# Side-chain replacements in a minibinder against a GST N-terminal domain-containing protein

The target is a GST N-terminal domain-containing protein from Bacteriovoracales.

Target sequence: MKLIGSTTSPFVRKVILVLEELGIPYELEQVRSLTPDGAKKIGEYNAARRIPILETEDGSIFDSTIICEYLLEKQGKQLDVHTKLALRLIDELCDSCIILFQQKLWECDTKWESKFSKVQYERVQSILDSLEKKVDKGGLHQLEKDWLLCVLDWLTFRDVFNWKKGHLALENFYESLKDRERYQKSAPRI

Starting binder sequence: GPEFVIGPDESEEDIRANIQEFVDSVVKNDDPIALEYLKEFMKYKLLRRITQEVLEEKGLEDLLKR

Here is the predicted structure of the unmutated complex.
């Protein structure tokens, strides 16, 4: 299988971690932003013009969560509804963090003072508060750990905001996992 | 005109590194496609600022006047 993506994307990293967990061989084809090759490659596979994209015998599959569900289903793996809900909240966290990051990058709202940005930030904090309690209790599915690690590591890598403030259990979770072999090969890098 | 995408997770640092590669390609290879992309980047506030910074750091302020 060929994965079209980048080495910095938390979305691409989710797919990499699933592929490695399932022992599925893959090749990462790195796509660089702003390049003609990048624009052409992404446009050929995905009308939304986003990575990751997984090339399979069943065609090109896009959206990181759909890719992960496809891979799990092909291996006969079933997730219960509560795990799926937990993974969905982590996706919502990542999406809202990306939106806030883009608001700063493109100078649309560098201080997150608009109603739009405040709603996103409140959602982020609400989800982080919920995950704080959940990691404190324990019992996360391995995919929940992996996907949460992807978001937290990306927030740290890009210095998006201080997500550790008020979240000691999440900080301990992150610090205890980030340096493990499981997470070294896919760690964000430029 | 030139088409390009920017990944949603990319930072100013990533954008700068990619613009640096376009500048290097123009300087080293006289690459007309890279020059066309640099001129296109000047149409967008963020990309213009970063492109100007890279050119100034390299003493190449007149590169886009070719």

All structures and outcomes here are computed predictions, not measurements, and real binding may differ.

## The binder's helices and N-terminal loop

Round 1 applies p.Ile15Leu+p.Leu46Phe to helices 1 and 3 of the starting binder, the first baseline, which has no reliable placement on the target and hence no assignable contacts. The predicted outcome is no real change in binding. Placement stays uncertain with these hydrophobic exchanges, and neither is kept.

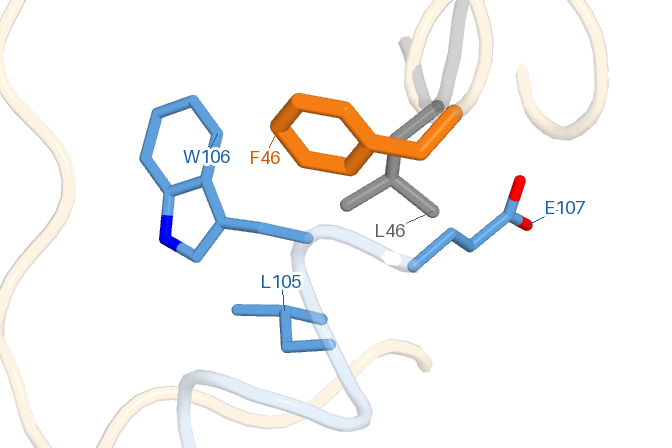
Binder p.Leu46Phe, with the old side chain in gray, the new one in orange, and target Leu105, Trp106 and Glu107 in blue. These views use one predicted model apiece and draw its polar contacts as dashes; the text follows the consensus of the predictions, so the two can differ.

Round 2, p.Glu13Lys+p.Phe22Leu, reverses a charge and removes a ring in helix 1, at positions without defined partners. The binder is expected to grip about as tightly as the baseline. It still lacks a dependable pose, and the starting sequence stays.

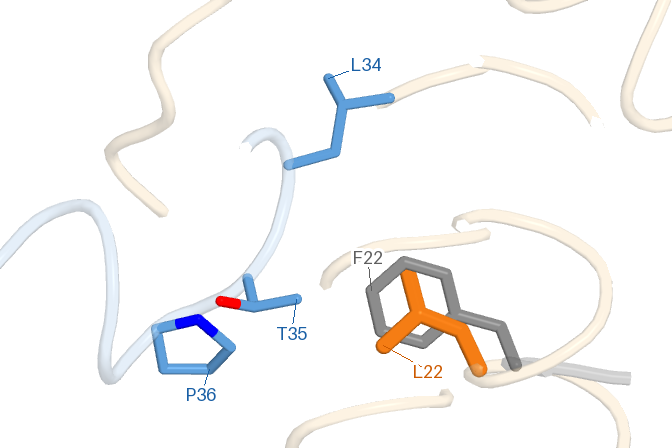
Binder p.Phe22Leu with target Leu34, Thr35 and Pro36.

Round 3, p.Glu3Phe, replaces an acidic residue of the N-terminal loop, whose contacts are likewise unknown, with an aromatic one. The variant is predicted to match the baseline. No trustworthy interface emerges, and it is set aside.

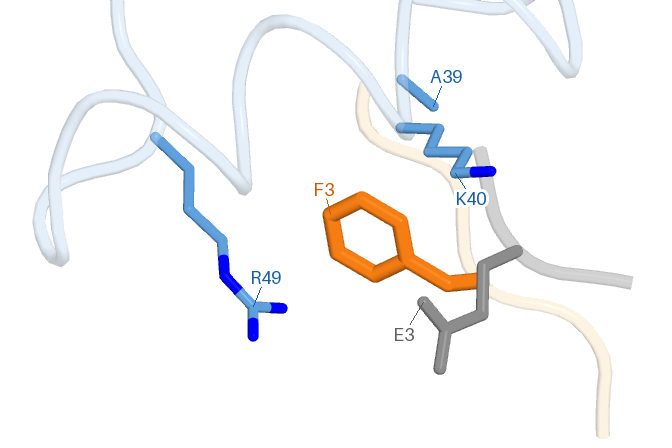
Binder p.Glu3Phe with target Ala39, Lys40 and Arg49.

Round 4 combines p.Gly7Val+p.Tyr37Phe, in the loop and helix 2, where neither original residue has an established contact. The outcome is a predicted gain in binding, and this design becomes the baseline. The binder now has a defined position. Its Val7 rests against target Val31 and Arg32 and makes a backbone hydrogen bond to target Ser33, while its Phe37 lies on target Pro36. Valine may stiffen the loop while adding nonpolar surface, and phenylalanine plausibly suits the proline ring, but their contributions cannot be separated.

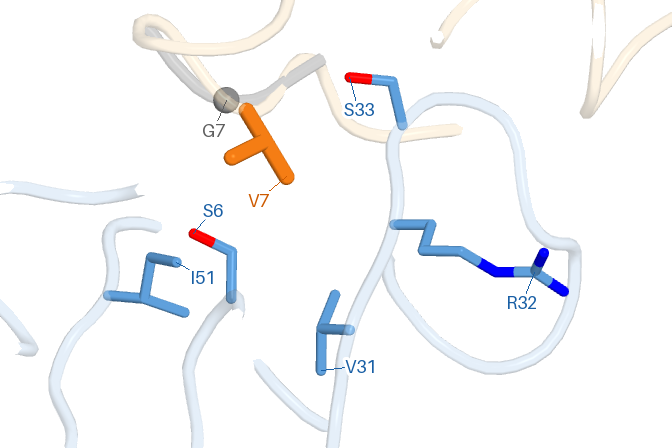
Binder p.Gly7Val with target Val31, Arg32, Ser33 and Ile51.

## Around target Leu34 and Leu105

Round 5 tests p.Ile19Tyr+p.Leu46Val. Binder Ile19, in helix 1, contacts target Leu34, and binder Leu46, in helix 3, meets target Leu105 and Trp106. The modelled grip is looser than the baseline's, so both replacements are dropped. The pose becomes uncertain, perhaps because tyrosine crowds its site or valine is too short to reach its partners.

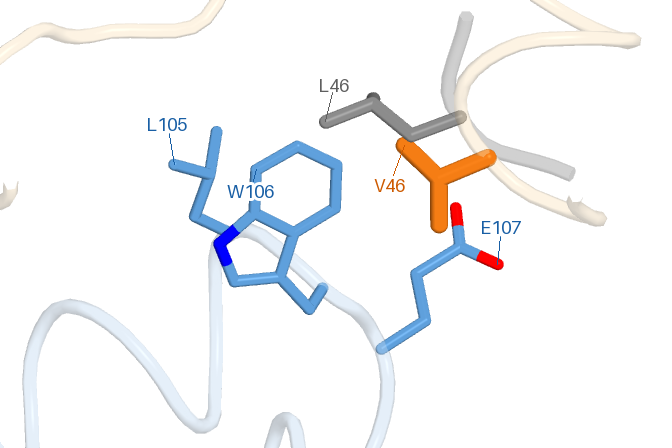
Binder p.Leu46Val with target Leu105, Trp106 and Glu107.

Round 6, p.Ala17Leu, enlarges a helix 1 residue with no consistent target contact. In the prediction it performs on a par with the baseline, and it is not retained. Binder Leu17 only grazes target Ile190, probably burying little surface. Elsewhere, binder Glu3 gains a salt bridge to target Arg49, and binder Val5 switches its backbone pairing from target Leu34 to Ser33.

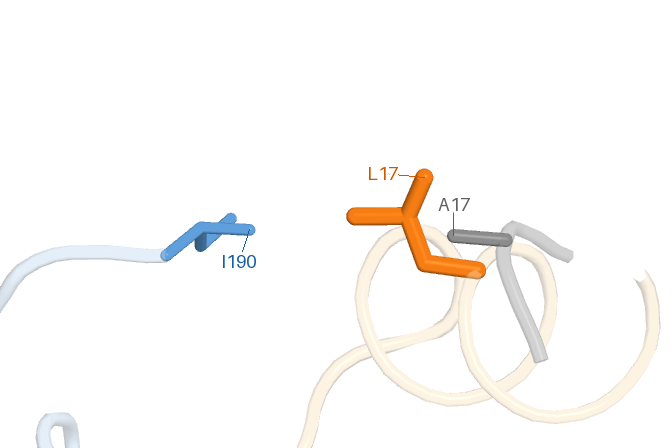
Binder p.Ala17Leu with target Ile190.

Round 7 introduces p.Pro8Thr+p.Glu12Leu. The loop proline sits against target Gln102, and the helix 1 glutamate brushes target Leu105. The computed outcome is a loss of binding, and the baseline stands. The variant cannot be placed with confidence. Proline's rigidity may help shape the loop, though either replacement could be responsible.

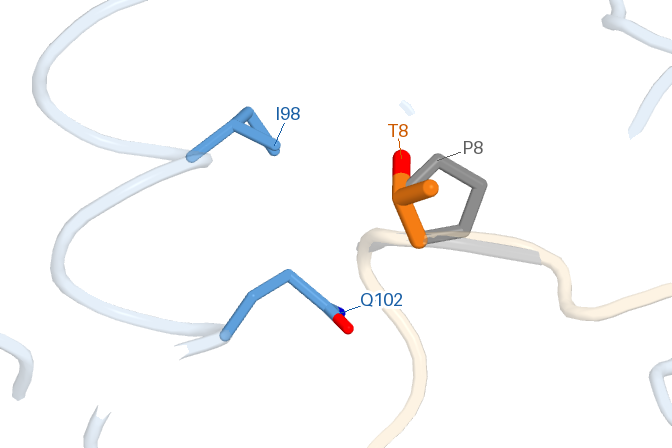
Binder p.Pro8Thr with target Ile98 and Gln102.

Round 8, p.Glu12Leu+p.Ile15Arg, alters helix 1 where it meets target Leu105, lightly through the glutamate and more fully through the isoleucine. The binder is expected to grip far more loosely than the baseline and is discarded. No reliable pose remains. A charge on a hydrophobic patch is a likely cost, although the arginine is not tested alone.

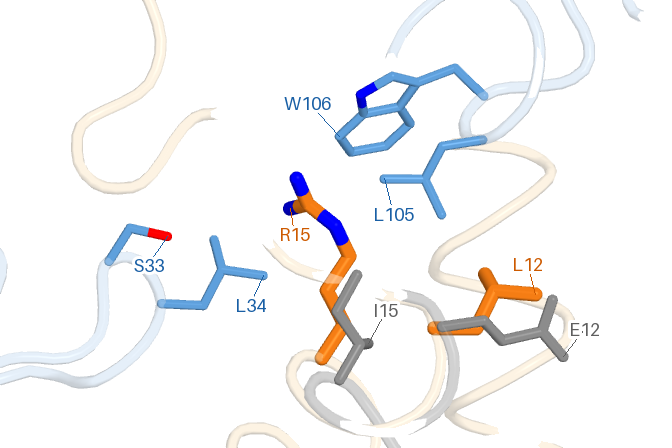
Binder p.Glu12Leu+p.Ile15Arg with target Ser33, Leu34, Leu105 and Trp106.

Round 9 makes p.Glu10Gln+p.Ile15Ala. Binder Glu10, in the loop, lies against target Arg32 and hydrogen-bonds to target Ser33, while binder Ile15 contacts target Leu105. The variant is predicted to underperform the baseline by a wide margin and is rejected. Its placement is again unresolved. Together with round 8, this suggests that binder position 15 needs hydrophobic bulk, though removing the neighbouring loop's charge may also matter.

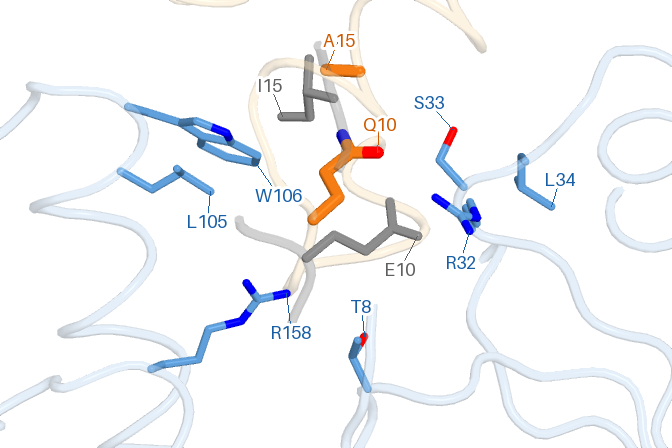
Binder p.Glu10Gln+p.Ile15Ala with target Arg32, Ser33, Leu34 and Leu105.

## Helix 1 along target residues 32 to 36

Round 10, p.Phe22Val, shrinks a helix 1 side chain that rests on target Pro36. The predicted outcome is a gain in binding, and the replacement joins the baseline. Binder Val22 contacts target Thr35 instead, and the smaller group may let the helix seat more comfortably. Binder Glu3 and Val5 rearrange as in round 6, so those shifts alone are unlikely to explain the gain.

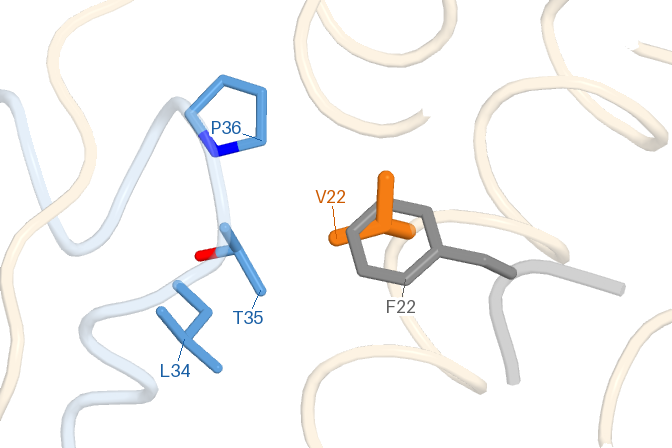
Binder p.Phe22Val with target Leu34, Thr35 and Pro36.

Round 11, p.Asn18Leu, replaces a helix 1 residue that fits against target Arg32 and Leu34 and hydrogen-bonds to the backbone of target Ser33 and Leu34. The expected grip is looser than the baseline's, so asparagine stays. Leucine preserves the packing but not the hydrogen bonds, probably leaving polar backbone groups unsatisfied. Binder Val5 also loses contacts, and a new salt bridge from binder Arg49 to target Glu107 apparently does not compensate.

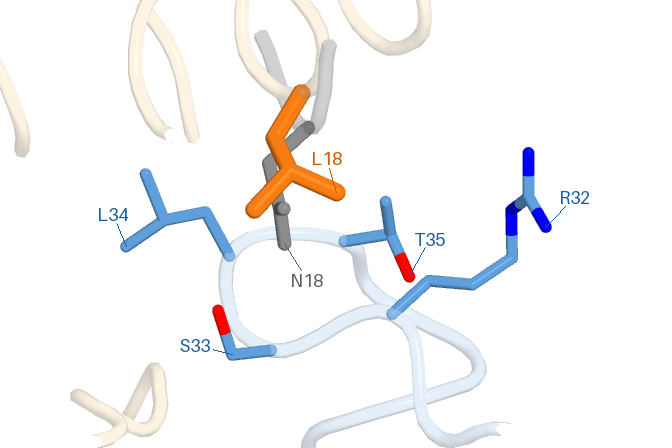
Binder p.Asn18Leu with target Arg32, Ser33, Leu34 and Thr35.

## Around target Arg49 and Arg158

Round 12 applies p.Glu3Gly+p.Ser11Gly to the loop. Binder Glu3 forms a salt bridge with target Arg49, and binder Ser11 touches and hydrogen-bonds to target Arg158. The variant is predicted to outperform the baseline by a wide margin and replaces it. Both glycines make only light contact, Gly3 with target Ala39 and Gly11 with target Phe101, Leu105 and Arg158.

Nearby, binder Asp9 trades hydrogen bonds to target Thr8 and Ser9 for packing against target Ile98 and a backbone hydrogen bond to target Trp154. Binder Asp14 now bonds to target Thr8. Glycine's conformational freedom may let the loop settle better, but neither replacement can be credited individually.

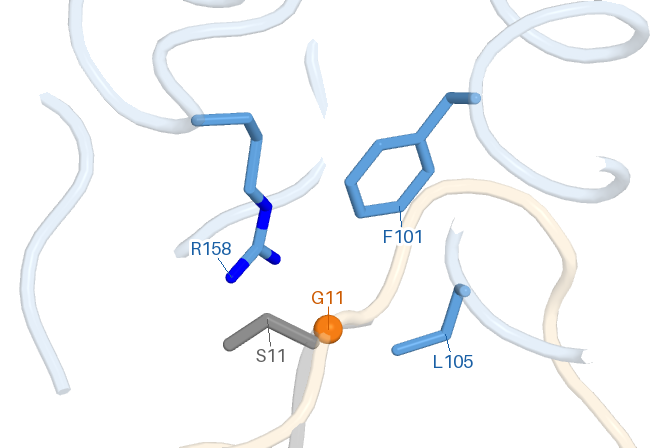
Binder p.Ser11Gly with target Phe101, Leu105 and Arg158.

Round 13 tests p.Asp14Glu+p.Ala17Ser in helix 1. The aspartate hydrogen-bonds to target Thr8 and forms a salt bridge with target Arg158, while the alanine skims target Arg32. The computed outcome is essentially unchanged binding, and the baseline is kept. Binder Glu14 preserves those polar interactions and reaches target Ile190, and binder Ser17 hydrogen-bonds to target Arg32. The added bonds may merely replace bonds to water.

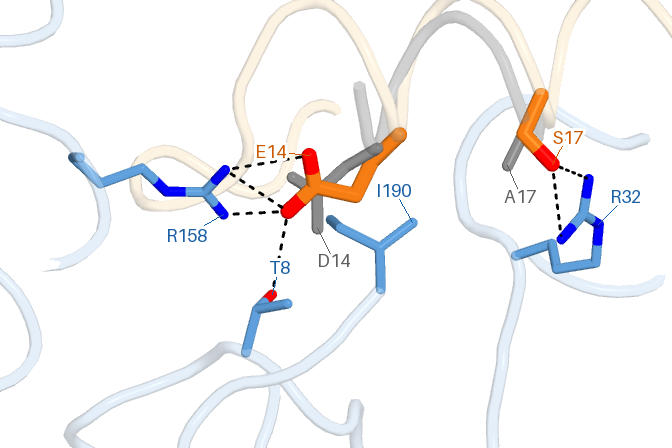
Binder p.Asp14Glu+p.Ala17Ser with target Thr8, Arg32, Arg158 and Ile190.

Round 14 introduces p.Phe4Trp+p.Asp9Arg into the loop. Binder Phe4 contacts target Leu34. Binder Asp9 nestles among target Ser9, Pro10, Ile98 and Trp154, with backbone hydrogen bonds to target Trp154 and Arg158. The modelled grip is far looser than the baseline's, and the pair is dropped. The binder shifts, neither new residue holds a steady contact, and binder Val5 loses its pairing with target Ser33. Arginine is plausibly too large for the site and repelled by target Arg158, though the bulkier tryptophan may contribute.

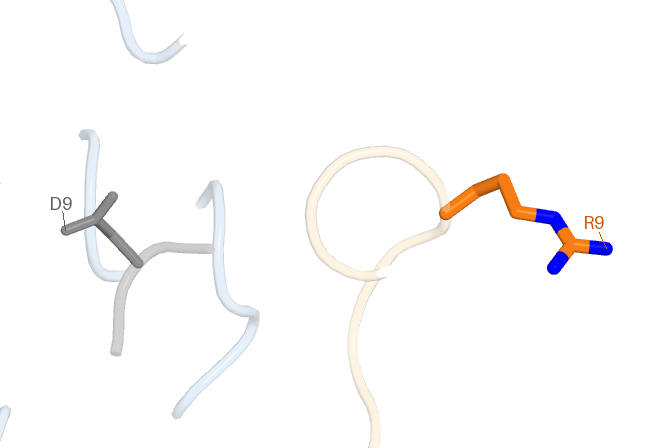
Binder p.Asp9Arg, with the old binder overlaid on the new pose and no target residue near enough to draw.

## Around target Leu34, Pro36 and Trp106

Round 15 makes p.Phe4Met+p.Leu47Tyr. The loop phenylalanine lies on target Leu34, and the helix 3 leucine on target Trp106. The variant is predicted to underperform the baseline and is not adopted. Binder Met4 leaves target Leu34 and makes a backbone hydrogen bond to target Arg49, while binder Tyr47 touches target Leu34 and Trp106. Backbone pairing between binder Val5 and target Ser33 is lost, as in round 14, suggesting that phenylalanine helps align the loop, although position 4 never changes alone.

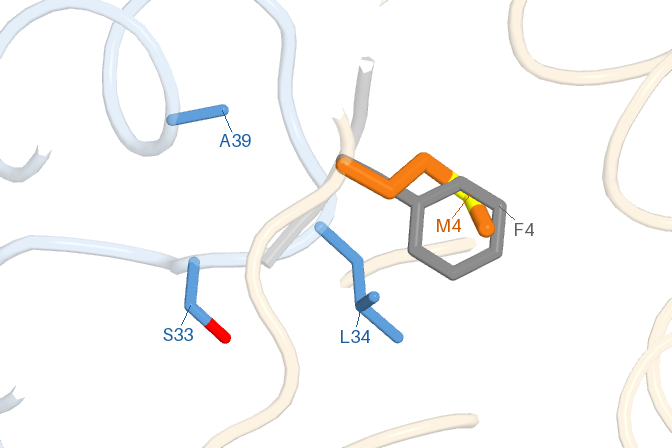
Binder p.Phe4Met with target Ser33, Leu34 and Ala39.

Round 16, p.Ala34Ser, adds a hydroxyl to a helix 2 residue in slight contact with target Pro36. The predicted outcome is no real change in binding, and alanine is retained. Serine makes the same marginal contact, so the position is probably peripheral.

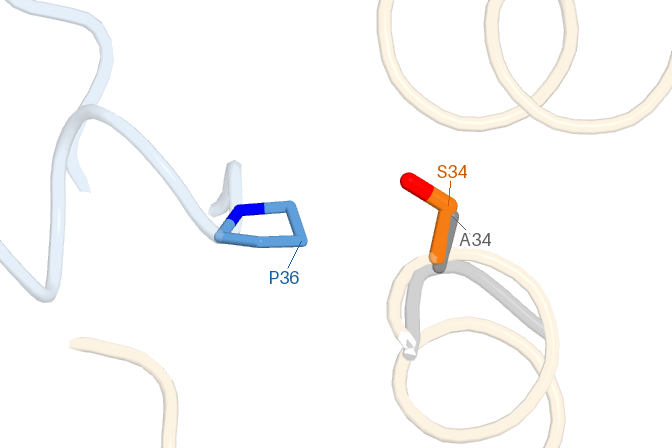
Binder p.Ala34Ser with target Pro36.

## The interface as a whole

The best design is that of round 12, carrying p.Glu3Gly+p.Gly7Val+p.Ser11Gly+p.Phe22Val+p.Tyr37Phe. It is predicted to bind far better than the starting binder, with a confidently modelled interface.

Final binder sequence: GPGFVIVPDEGEEDIRANIQEVVDSVVKNDDPIALEFLKEFMKYKLLRRITQEVLEEKGLEDLLKR

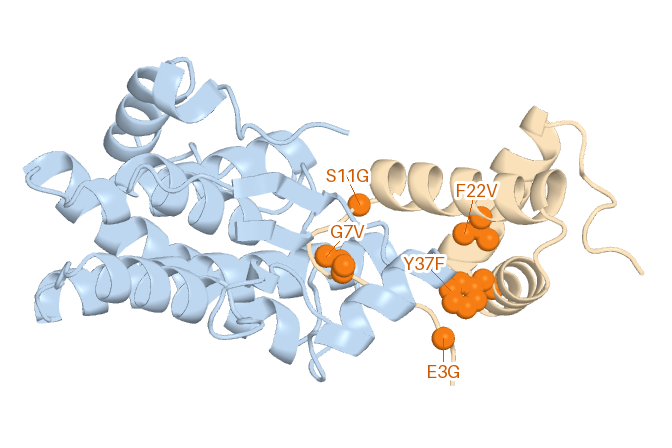
The final complex, with the target in pale blue, the binder in pale orange, and side chains that differ from the start as orange spheres.

The predictions favor a binder whose N-terminal loop fits closely against the target. Its Val5 pairs with the backbone of target Ser33, its Val7 meets target Ile51, its Pro8 meets target Arg50 and Gln102, and its compact Asp9 sits by target Trp154. Glycines at binder positions 3 and 11 are favored as a pair.

They also favor hydrophobic cover for target Leu34, supplied by binder Phe4, Ile15, Phe37 and Phe41, and for the target's Leu105 and Trp106 patch, supplied by binder Ile6, Tyr44, Leu46 and Leu47. Binder position 22 does better with valine than phenylalanine. Among polar groups, the predictions prefer binder Asn18 against the target backbone and accept either acidic residue at position 14 opposite target Arg158. Binder Glu21 and Lys45 form salt bridges with target Arg32 and Glu107, respectively, though their importance is untested.

The clearest change to avoid is leucine at binder position 18. With less certainty, because they come from paired replacements, the predictions also disfavor a charged or very small residue at 15, arginine at 9, tyrosine at 19, valine at 46, and the loss of binder Phe4 or Pro8.